Designing a nanobody against a surface-adhesin protein E-like domain

A phenylalanine on a helix, one turn from an arginine, marks the site on this target, a surface-adhesin protein E-like domain-containing protein from Nitrosomonadaceae. The binder is a 120-residue nanobody. All structures and binding effects described here are computed, not measured.

Target sequence: MYRIILMALLTGISSHSMAELVEIGSDKSITIYADPATIQRIGSKVIMSEMGDFKSTNATGGKSFLSMRKQQEYECKDKQMRTLRINLYSGNMGRGELVHTDHQSRNWEPVSPGSYGDFLWRTACKKP

Starting nanobody: QVQLQESGGGSVQAGGSLRLSCVASGSTGSINIMDWYRQAPGKQRELVAGINRSGTALYGDFVKGRFTISRDNAKNTVYLQMDSLKPEDTAVYYCAASVIISSFKGKRYWGHGTQVTVSS

Co-folded model of the target and the binder:
Amino acid sequence: MYRIILMALLTGISSHSMAELVEIGSDKSITIYADPATIQRIGSKVIMSEMGDFKSTNATGGKSFLSMRKQQEYECKDKQMRTLRINLYSGNMGRGELVHTDHQSRNWEPVSPGSYGDFLWRTACKKP
Amino acid sequence: QVQLQESGGGSVQAGGSLRLSCVASGSTGSINIMDWYRQAPGKQRELVAGINRSGTALYGDFVKGRFTISRDNAKNTVYLQMDSLKPEDTAVYYCAASVIISSFKGKRYWGHGTQVTVSS
């Protein structure tokens, strides 16, 4: 009785819709997603996470990974962006173990038309 | 290496509709993003709408649900359905196609433009 009730509750929970990632672009090695649910607006700047999902295993410094999550910052008054942090995960879509974190924030860079950053910037900086 | 040809422009009364088409030719297999821009006389070119290969669409703020971008990857064609047209929509409309290189770099190709004129 108790185990059957618990299974029914878990089954009901597992059928949820969540905030969806927005596909930005894809090539033979990676698909890039924006995560609009992570948007934080601070004046003219926006922070939004980006997910990179690899189609095959990659390695850095002897560690294998299948995805990366970037915390990105966008300047909406002037089309610029920068990476604040990169997390690498052993599984796809941020699953598995966190195998590496790069905490070094990058400098601001202009975003050229047609780049991945262009569509990411449009997603982050569009008004609700 | 990529050529773009717009069509479907013309003159229409305010409140009317037009459907623009843009056909890509040449090295089209690497195109990921297609956009519509417009430029009115004396004004800067501005983004109207963009769509990626998976069909995700983003619009400029002024569109307010009046325009719809769509894409047929098999035909290398992007469309702009323009409804509830206003005189301020009068402009040359340009198609653009982009090949993504990186987060910060892309290569963009432009069409020659098609005139849209909306009379009050």

Numbering runs sequentially along each chain, with no antibody scheme. At the start, the nanobody's I33, N52, T56 and L58 surround that phenylalanine, target F119, and its D35 forms a salt bridge with the arginine, target R122. CDR2 meets the target strand at V22 to I24, while CDR3 follows the stretch from E109 to D118. Mutations are always in the nanobody, and each variant is built on and compared with the working design, the best so far.

Does the G50S, T56D, S98H variant improve predicted binding? No, it is a large regression, with no reliable bound structure. In CDR2, G50 grazes target F119 and R122, and T56 packs against V22 and F119 while hydrogen-bonding to the backbone of E23. In CDR3, S98 rests on target G114. Aspartate at 56 may be ill suited to nonpolar neighbors and a nearby glutamate, but any of the three mutations could be responsible.

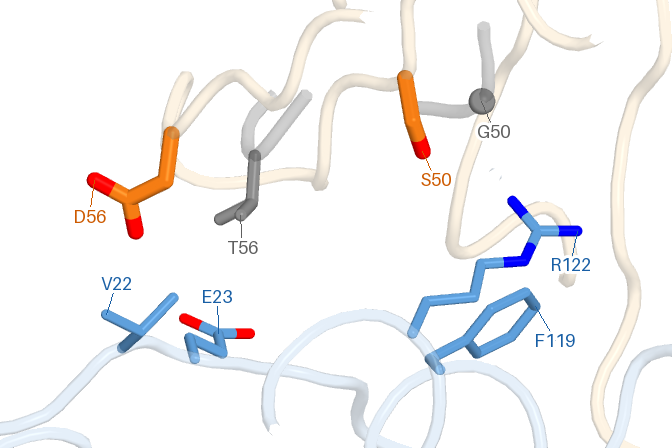
T56D and G50S near target V22, E23, F119 and R122, with old side chains gray, new ones orange and target residues blue. Here and below, any dashes link polar atoms that lie close in one sampled model; a bond that most other predictions lack is treated as absent in the text.

Is the computed effect of S54G, G106K and R108F enhancing, neutral or detrimental? Strongly detrimental, and the complex becomes uncertain. S54 normally touches target E23, the G106 backbone hydrogen-bonds to target S112, and R108 packs on target P113 and pairs with D118. Lysine may crowd the target loop, while phenylalanine cannot make the salt bridge.

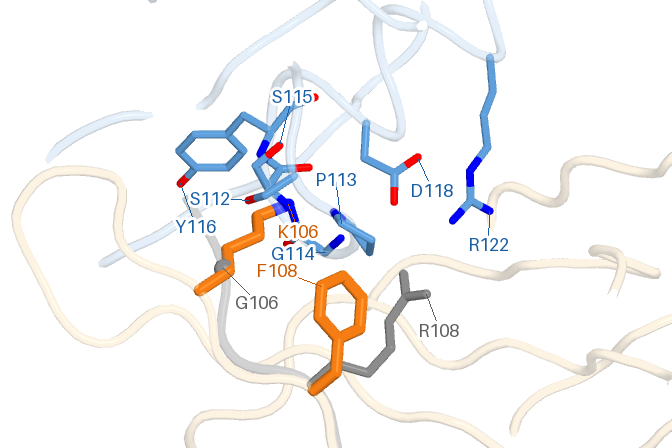
G106K and R108F, laid onto the earlier pose, near target S112, P113 and D118.

Is the target expected to be bound less tightly after I100L and R108D? Yes, far less tightly, with no dependable placement of the nanobody. I100 in CDR3 packs against target S115 and Y116, and leucine keeps its hydrophobic character. The charge reversal is the likelier problem, since it would put an acid where R108 pairs with target D118.

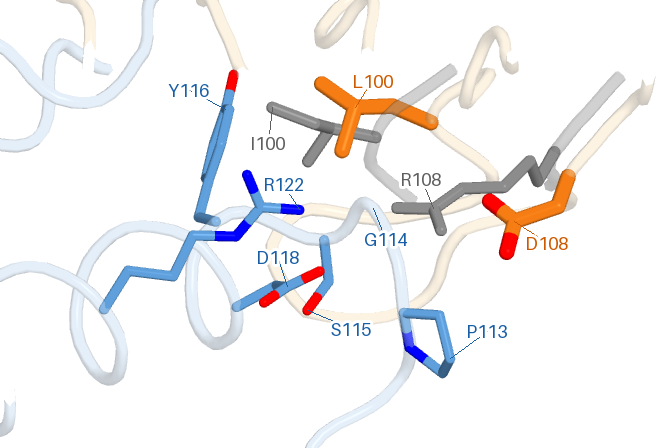
I100L and R108D near target S115, Y116 and D118.

What is the predicted verdict on S98L and F104Y? Very unfavorable: binding is much weaker and its geometry unresolved. F104, in CDR3, packs against target M81 and E109 while its backbone hydrogen-bonds to S112. Tyrosine adds a hydroxyl there, and leucine adds bulk against target G114. Either might disturb how the loop fits.

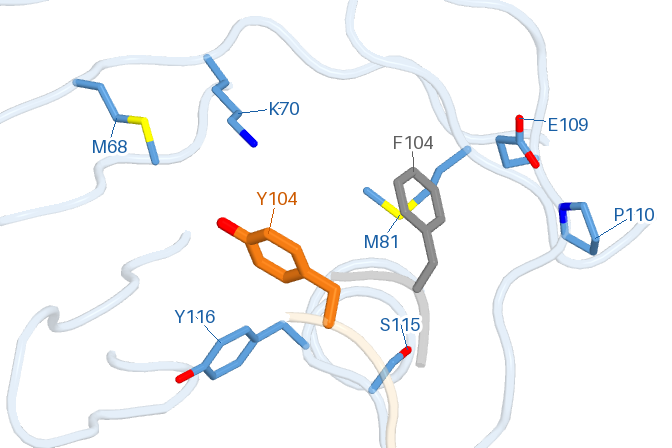
F104Y, laid onto the earlier pose, near target M81, E109 and P110.

Is the G50L, T56I, L58F variant modelled as affinity-enhancing, affinity-reducing or neutral? Sharply affinity-reducing, with no trustworthy complex. All three CDR2 positions border target F119, and L58 also lies against target R122 and K126. Larger nonpolar side chains might seem suited to an aromatic neighbor, but together they may overfill the space.

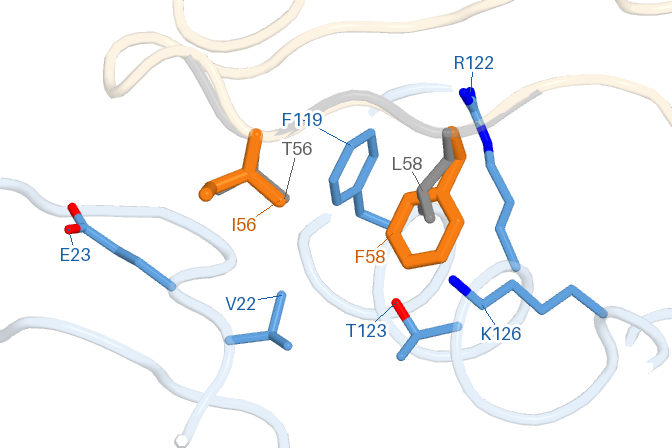
L58F and T56I, laid onto the earlier pose, near target V22, F119 and R122.

Do Y59L and F104L weaken predicted binding? No, they strengthen it, and this variant becomes the working design. L104 keeps the packing on target M81 and E109 and the backbone bonds to S112, and it also reaches V111. A branched aliphatic side chain may fit here better than a flat ring. In CDR2, Y59 has no stable target contact, whereas L59 brushes target P128. The credit cannot be divided between them.

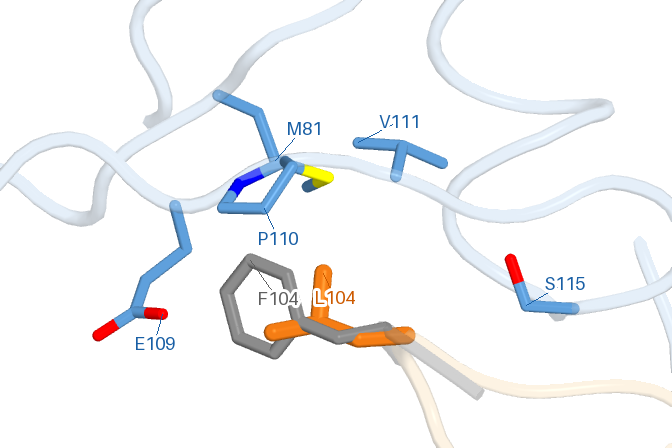
F104L near target M81, E109 and V111.

Does the G50R, N52T variant improve computed binding? No, it is neither better nor worse, so the working design stays. R50 packs on target F119 but brings positive charge close to R122, and the nanobody's D35 loses its salt bridge. In CDR2, T52 trades asparagine's contacts with target F119 and the E23 backbone for packing and a hydrogen bond with E23 itself. Nanobody N32 and Y37 newly reach target S26 and P128, respectively, so gains may offset losses.

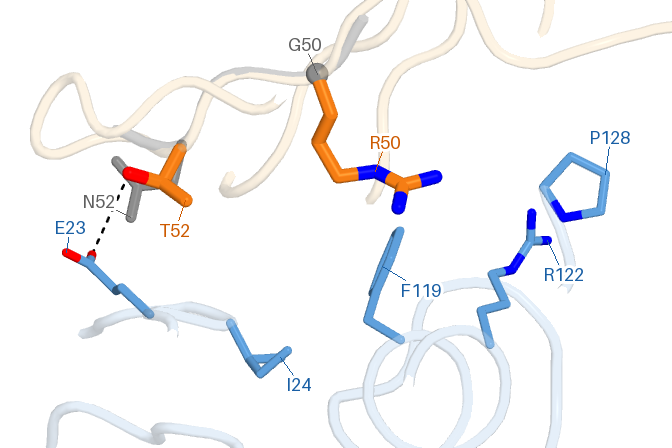
N52T and G50R near target E23, F119 and R122, with the old binder laid onto the new pose.

Is the predicted effect of I100L and K105R enhancing, neutral or detrimental? Neutral, and neither is kept. L100 packs on target S115 and Y116 as isoleucine does, and R105, like lysine, only skims S112 and S115. Nanobody S103 loses its hydrogen bonds to target S115 and G117, while N32 gains one to G114. That I100L is tolerated here points toward R108D as the cause of their earlier joint loss.

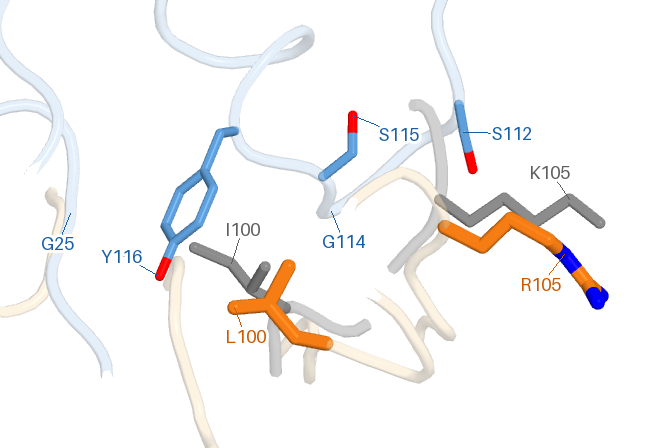
I100L and K105R near target S112, S115 and Y116.

Is the target expected to be held less tightly after L59F and S98T? Yes, much less tightly, and no convincing bound arrangement emerges. Threonine adds only a methyl group against target G114, which may leave little room. Yet phenylalanine also replaces the leucine that brushes target P128, so the cause remains open.

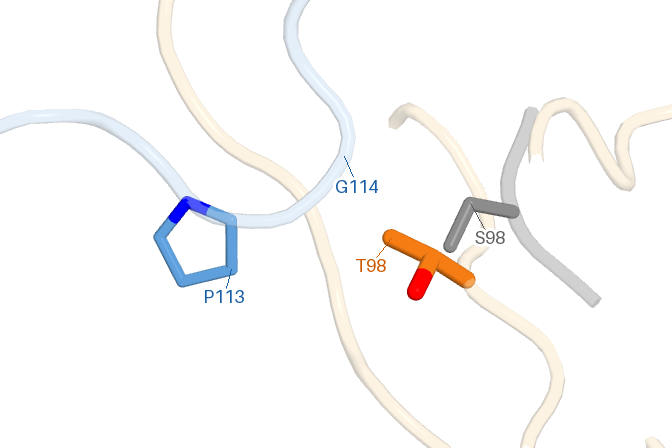
S98T near target P113 and G114.

What is the computed verdict on D35N, N52R and S98G? Very unfavorable, with much weaker binding and an uncertain interface. In CDR1, N35 lacks the charge that pairs D35 with target R122. Arginine is far longer than the N52 that sits between target E23 and F119, and glycine removes the side chain facing target G114. Each is a plausible cost.

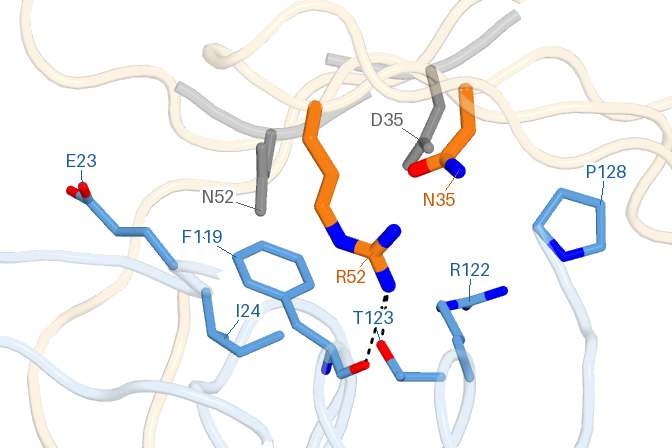
N52R and D35N near target E23, F119 and R122.

Is the I33W, D35E variant predicted to be affinity-enhancing, affinity-reducing or neutral? Affinity-reducing. In CDR1, W33 still packs on target F119 and adds a hydrogen bond to the backbone of I24. E35 keeps the salt bridge to target R122 and also touches F119. However, nanobody N52 and T56 lose their hold on that ring, suggesting that the larger CDR1 residues displace CDR2.

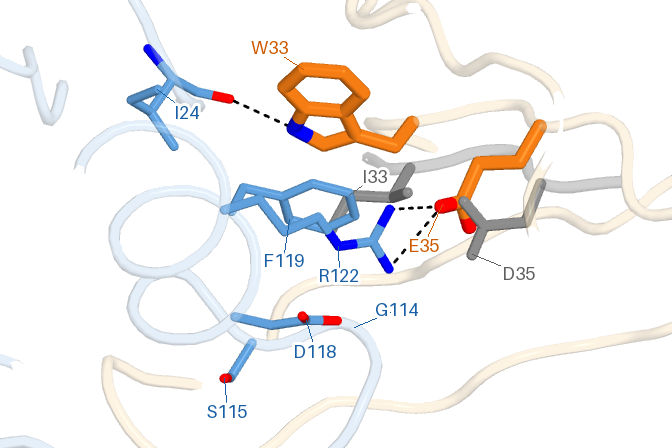
I33W and D35E near target I24, F119 and R122.

Do I33G and L58D weaken modelled binding? Yes, severely, leaving no credible complex. I33 and L58 both pack on target F119, and L58 also covers R122 and P128. Glycine removes one nonpolar side chain and aspartate makes the other charged. The likely cost is hydrophobic packing, which a possible attraction to target R122 does not rescue.

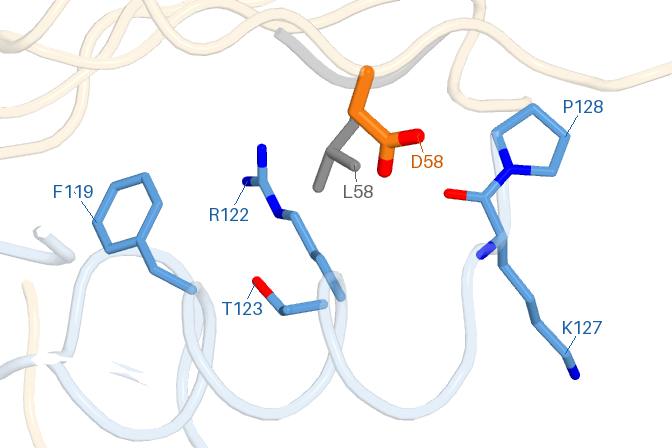
L58D near target F119, R122 and P128.

Does the N52T, S54D, L59F variant improve predicted binding? No, it is a large regression. T52 packs on target I24 and F119 but lacks asparagine's hydrogen bond to the E23 backbone. D54 places a negative charge beside target E23, and F59 loses the light touch on P128. Repulsion between the acids is a reasonable explanation, although L59F also appears in an earlier large loss.

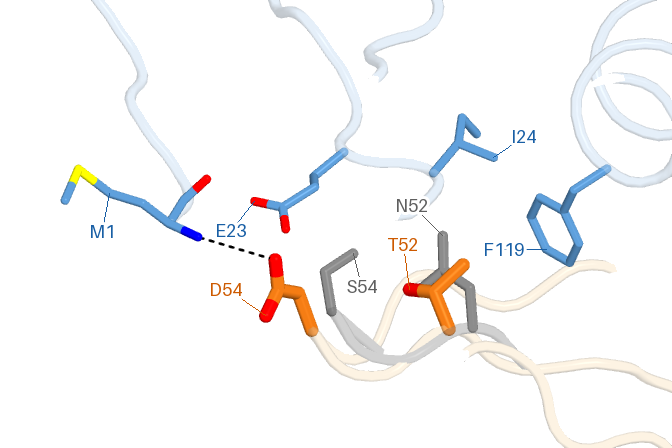
N52T and S54D near target E23, I24 and F119.

Is the computed effect of D35Y and S98Q enhancing, neutral or detrimental? Strongly detrimental, and the nanobody cannot be placed with confidence. Tyrosine substitutes a bulky neutral ring for the acid that pairs with target R122, and glutamine lengthens the side chain against target G114. Lost charge pairing and crowding could both contribute.

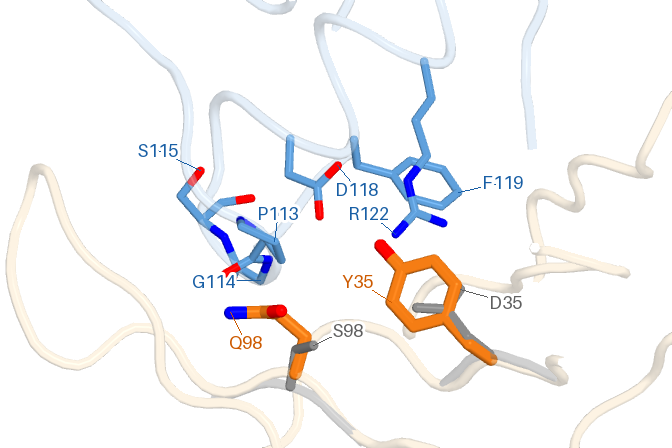
D35Y and S98Q, laid onto the earlier pose, near target G114, F119 and R122.

Is the target expected to be bound less tightly after N52F, G106D and R108K? Yes, far less tightly, with no well-defined interface. Phenylalanine cannot hydrogen-bond through its side chain to the target E23 backbone and may crowd F119. Aspartate adds size and charge beside target S112. Lysine keeps the positive charge near target D118, making it the mildest change chemically.

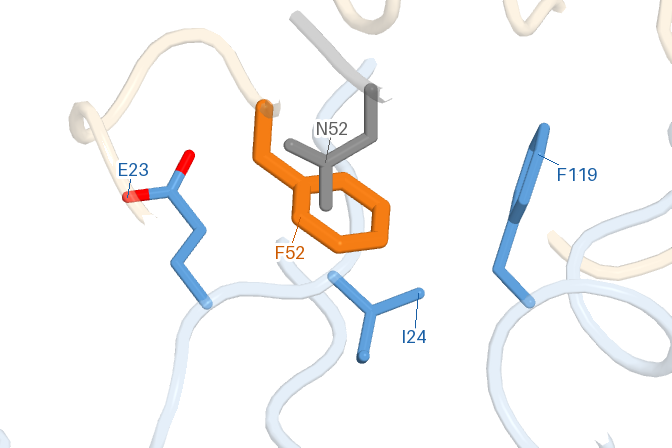
N52F near target E23, I24 and F119.

What is the predicted verdict on G106A and R108Q? Favorable: binding is stronger, and both mutations join the working design. A106 gives up the backbone hydrogen bond to target S112 and instead packs on G114 and S115. Q108 still packs on target P113, shedding both the salt bridge to D118 and the like-charge encounter with R122. The salt bridge is thus dispensable in this combination, perhaps because added packing and relieved repulsion outweigh it.

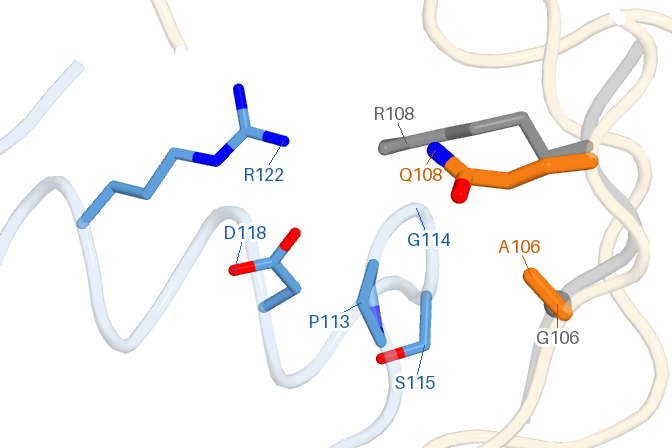
G106A and R108Q near target P113, G114, S115, D118 and R122.

Is the G50D, I100V variant modelled as affinity-enhancing, affinity-reducing or neutral? Markedly affinity-reducing. D50 packs on target F119 and forms a salt bridge with R122, but nanobody D35 loses its own, and L58 leaves target P128. V100 still touches target S115 and Y116, with a smaller side chain. Competition between the aspartates or thinner packing may matter, though the contacts do not explain so large a drop.

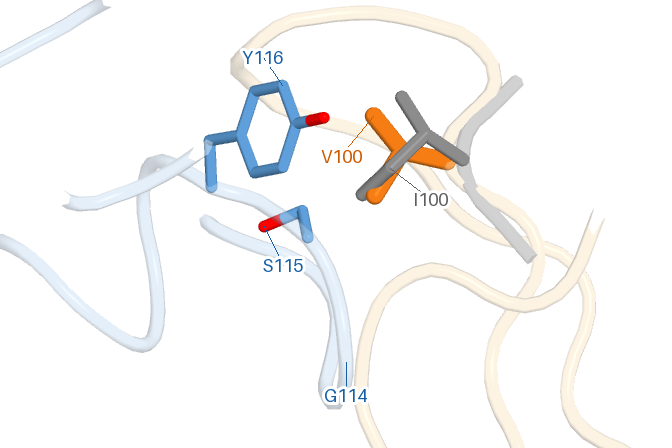
I100V near target G114, S115 and Y116.

Do N52T, S54A and L59I weaken predicted binding? No, they strengthen it, and all three are kept. T52 and A54 give up hydrogen bonds to the target strand's backbone, with T52 packing on I24 and F119 and A54 resting against E23. I59 grazes target P128 as leucine does, and nanobody L58 newly reaches target T123. The gain may come from snugger packing. Since N52T features in a tie, a large loss and now a gain, its partners appear to matter greatly.

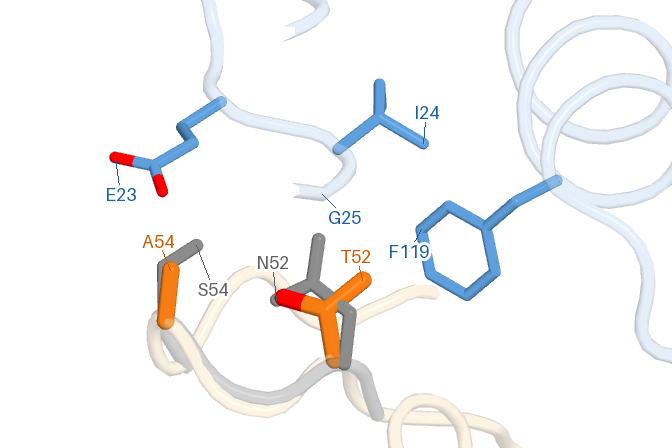
N52T and S54A near target E23, I24 and F119.

This last variant is the best overall. It carries N52T, S54A, Y59I, F104L, G106A and R108Q, and is predicted to bind far better than the start, through a confidently modelled interface.

Final nanobody: QVQLQESGGGSVQAGGSLRLSCVASGSTGSINIMDWYRQAPGKQRELVAGITRAGTALIGDFVKGRFTISRDNAKNTVYLQMDSLKPEDTAVYYCAASVIISSLKAKQYWGHGTQVTVSS

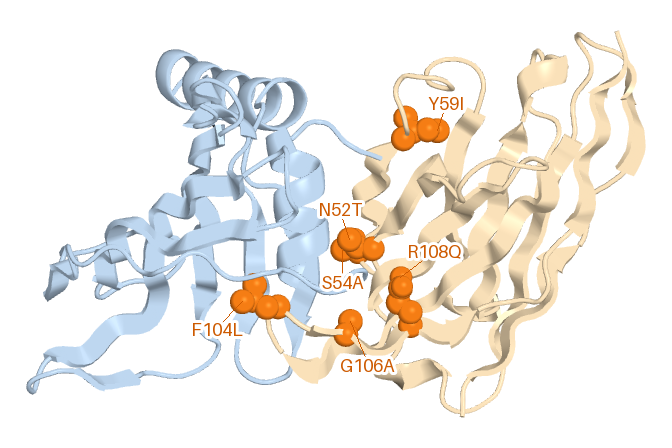
The final complex, with the target pale blue, the nanobody pale orange and side chains that differ from the start as orange spheres.

The predictions favor a binder that surrounds target F119 with moderately sized side chains, here I33, T52 and L58, and offers target R122 an acid at position 35. Along the target strand, they favor T56, which packs on V22 and hydrogen-bonds to the E23 backbone, and a small neutral residue at 54. In CDR3, they favor isoleucine or leucine at 100 against target Y116, leucine at 104 against target M81 and E109, alanine at 106 against target G114 and S115, and neutral glutamine at 108 against target P113. The backbones of nanobody S103 and L104 hydrogen-bond to target G117 and S112, respectively. Position 59 barely contacts the target, but leucine or isoleucine there accompanies gains.

The predictions disfavor variants with acids at 50, 54, 56, 58, 106 or 108, new aromatic rings around target F119, or phenylalanine at 59. Every variant that replaces the nanobody's S98 or D35 also fares worse. Because all mutations come in combinations, these are tendencies and not proven effects of single residues.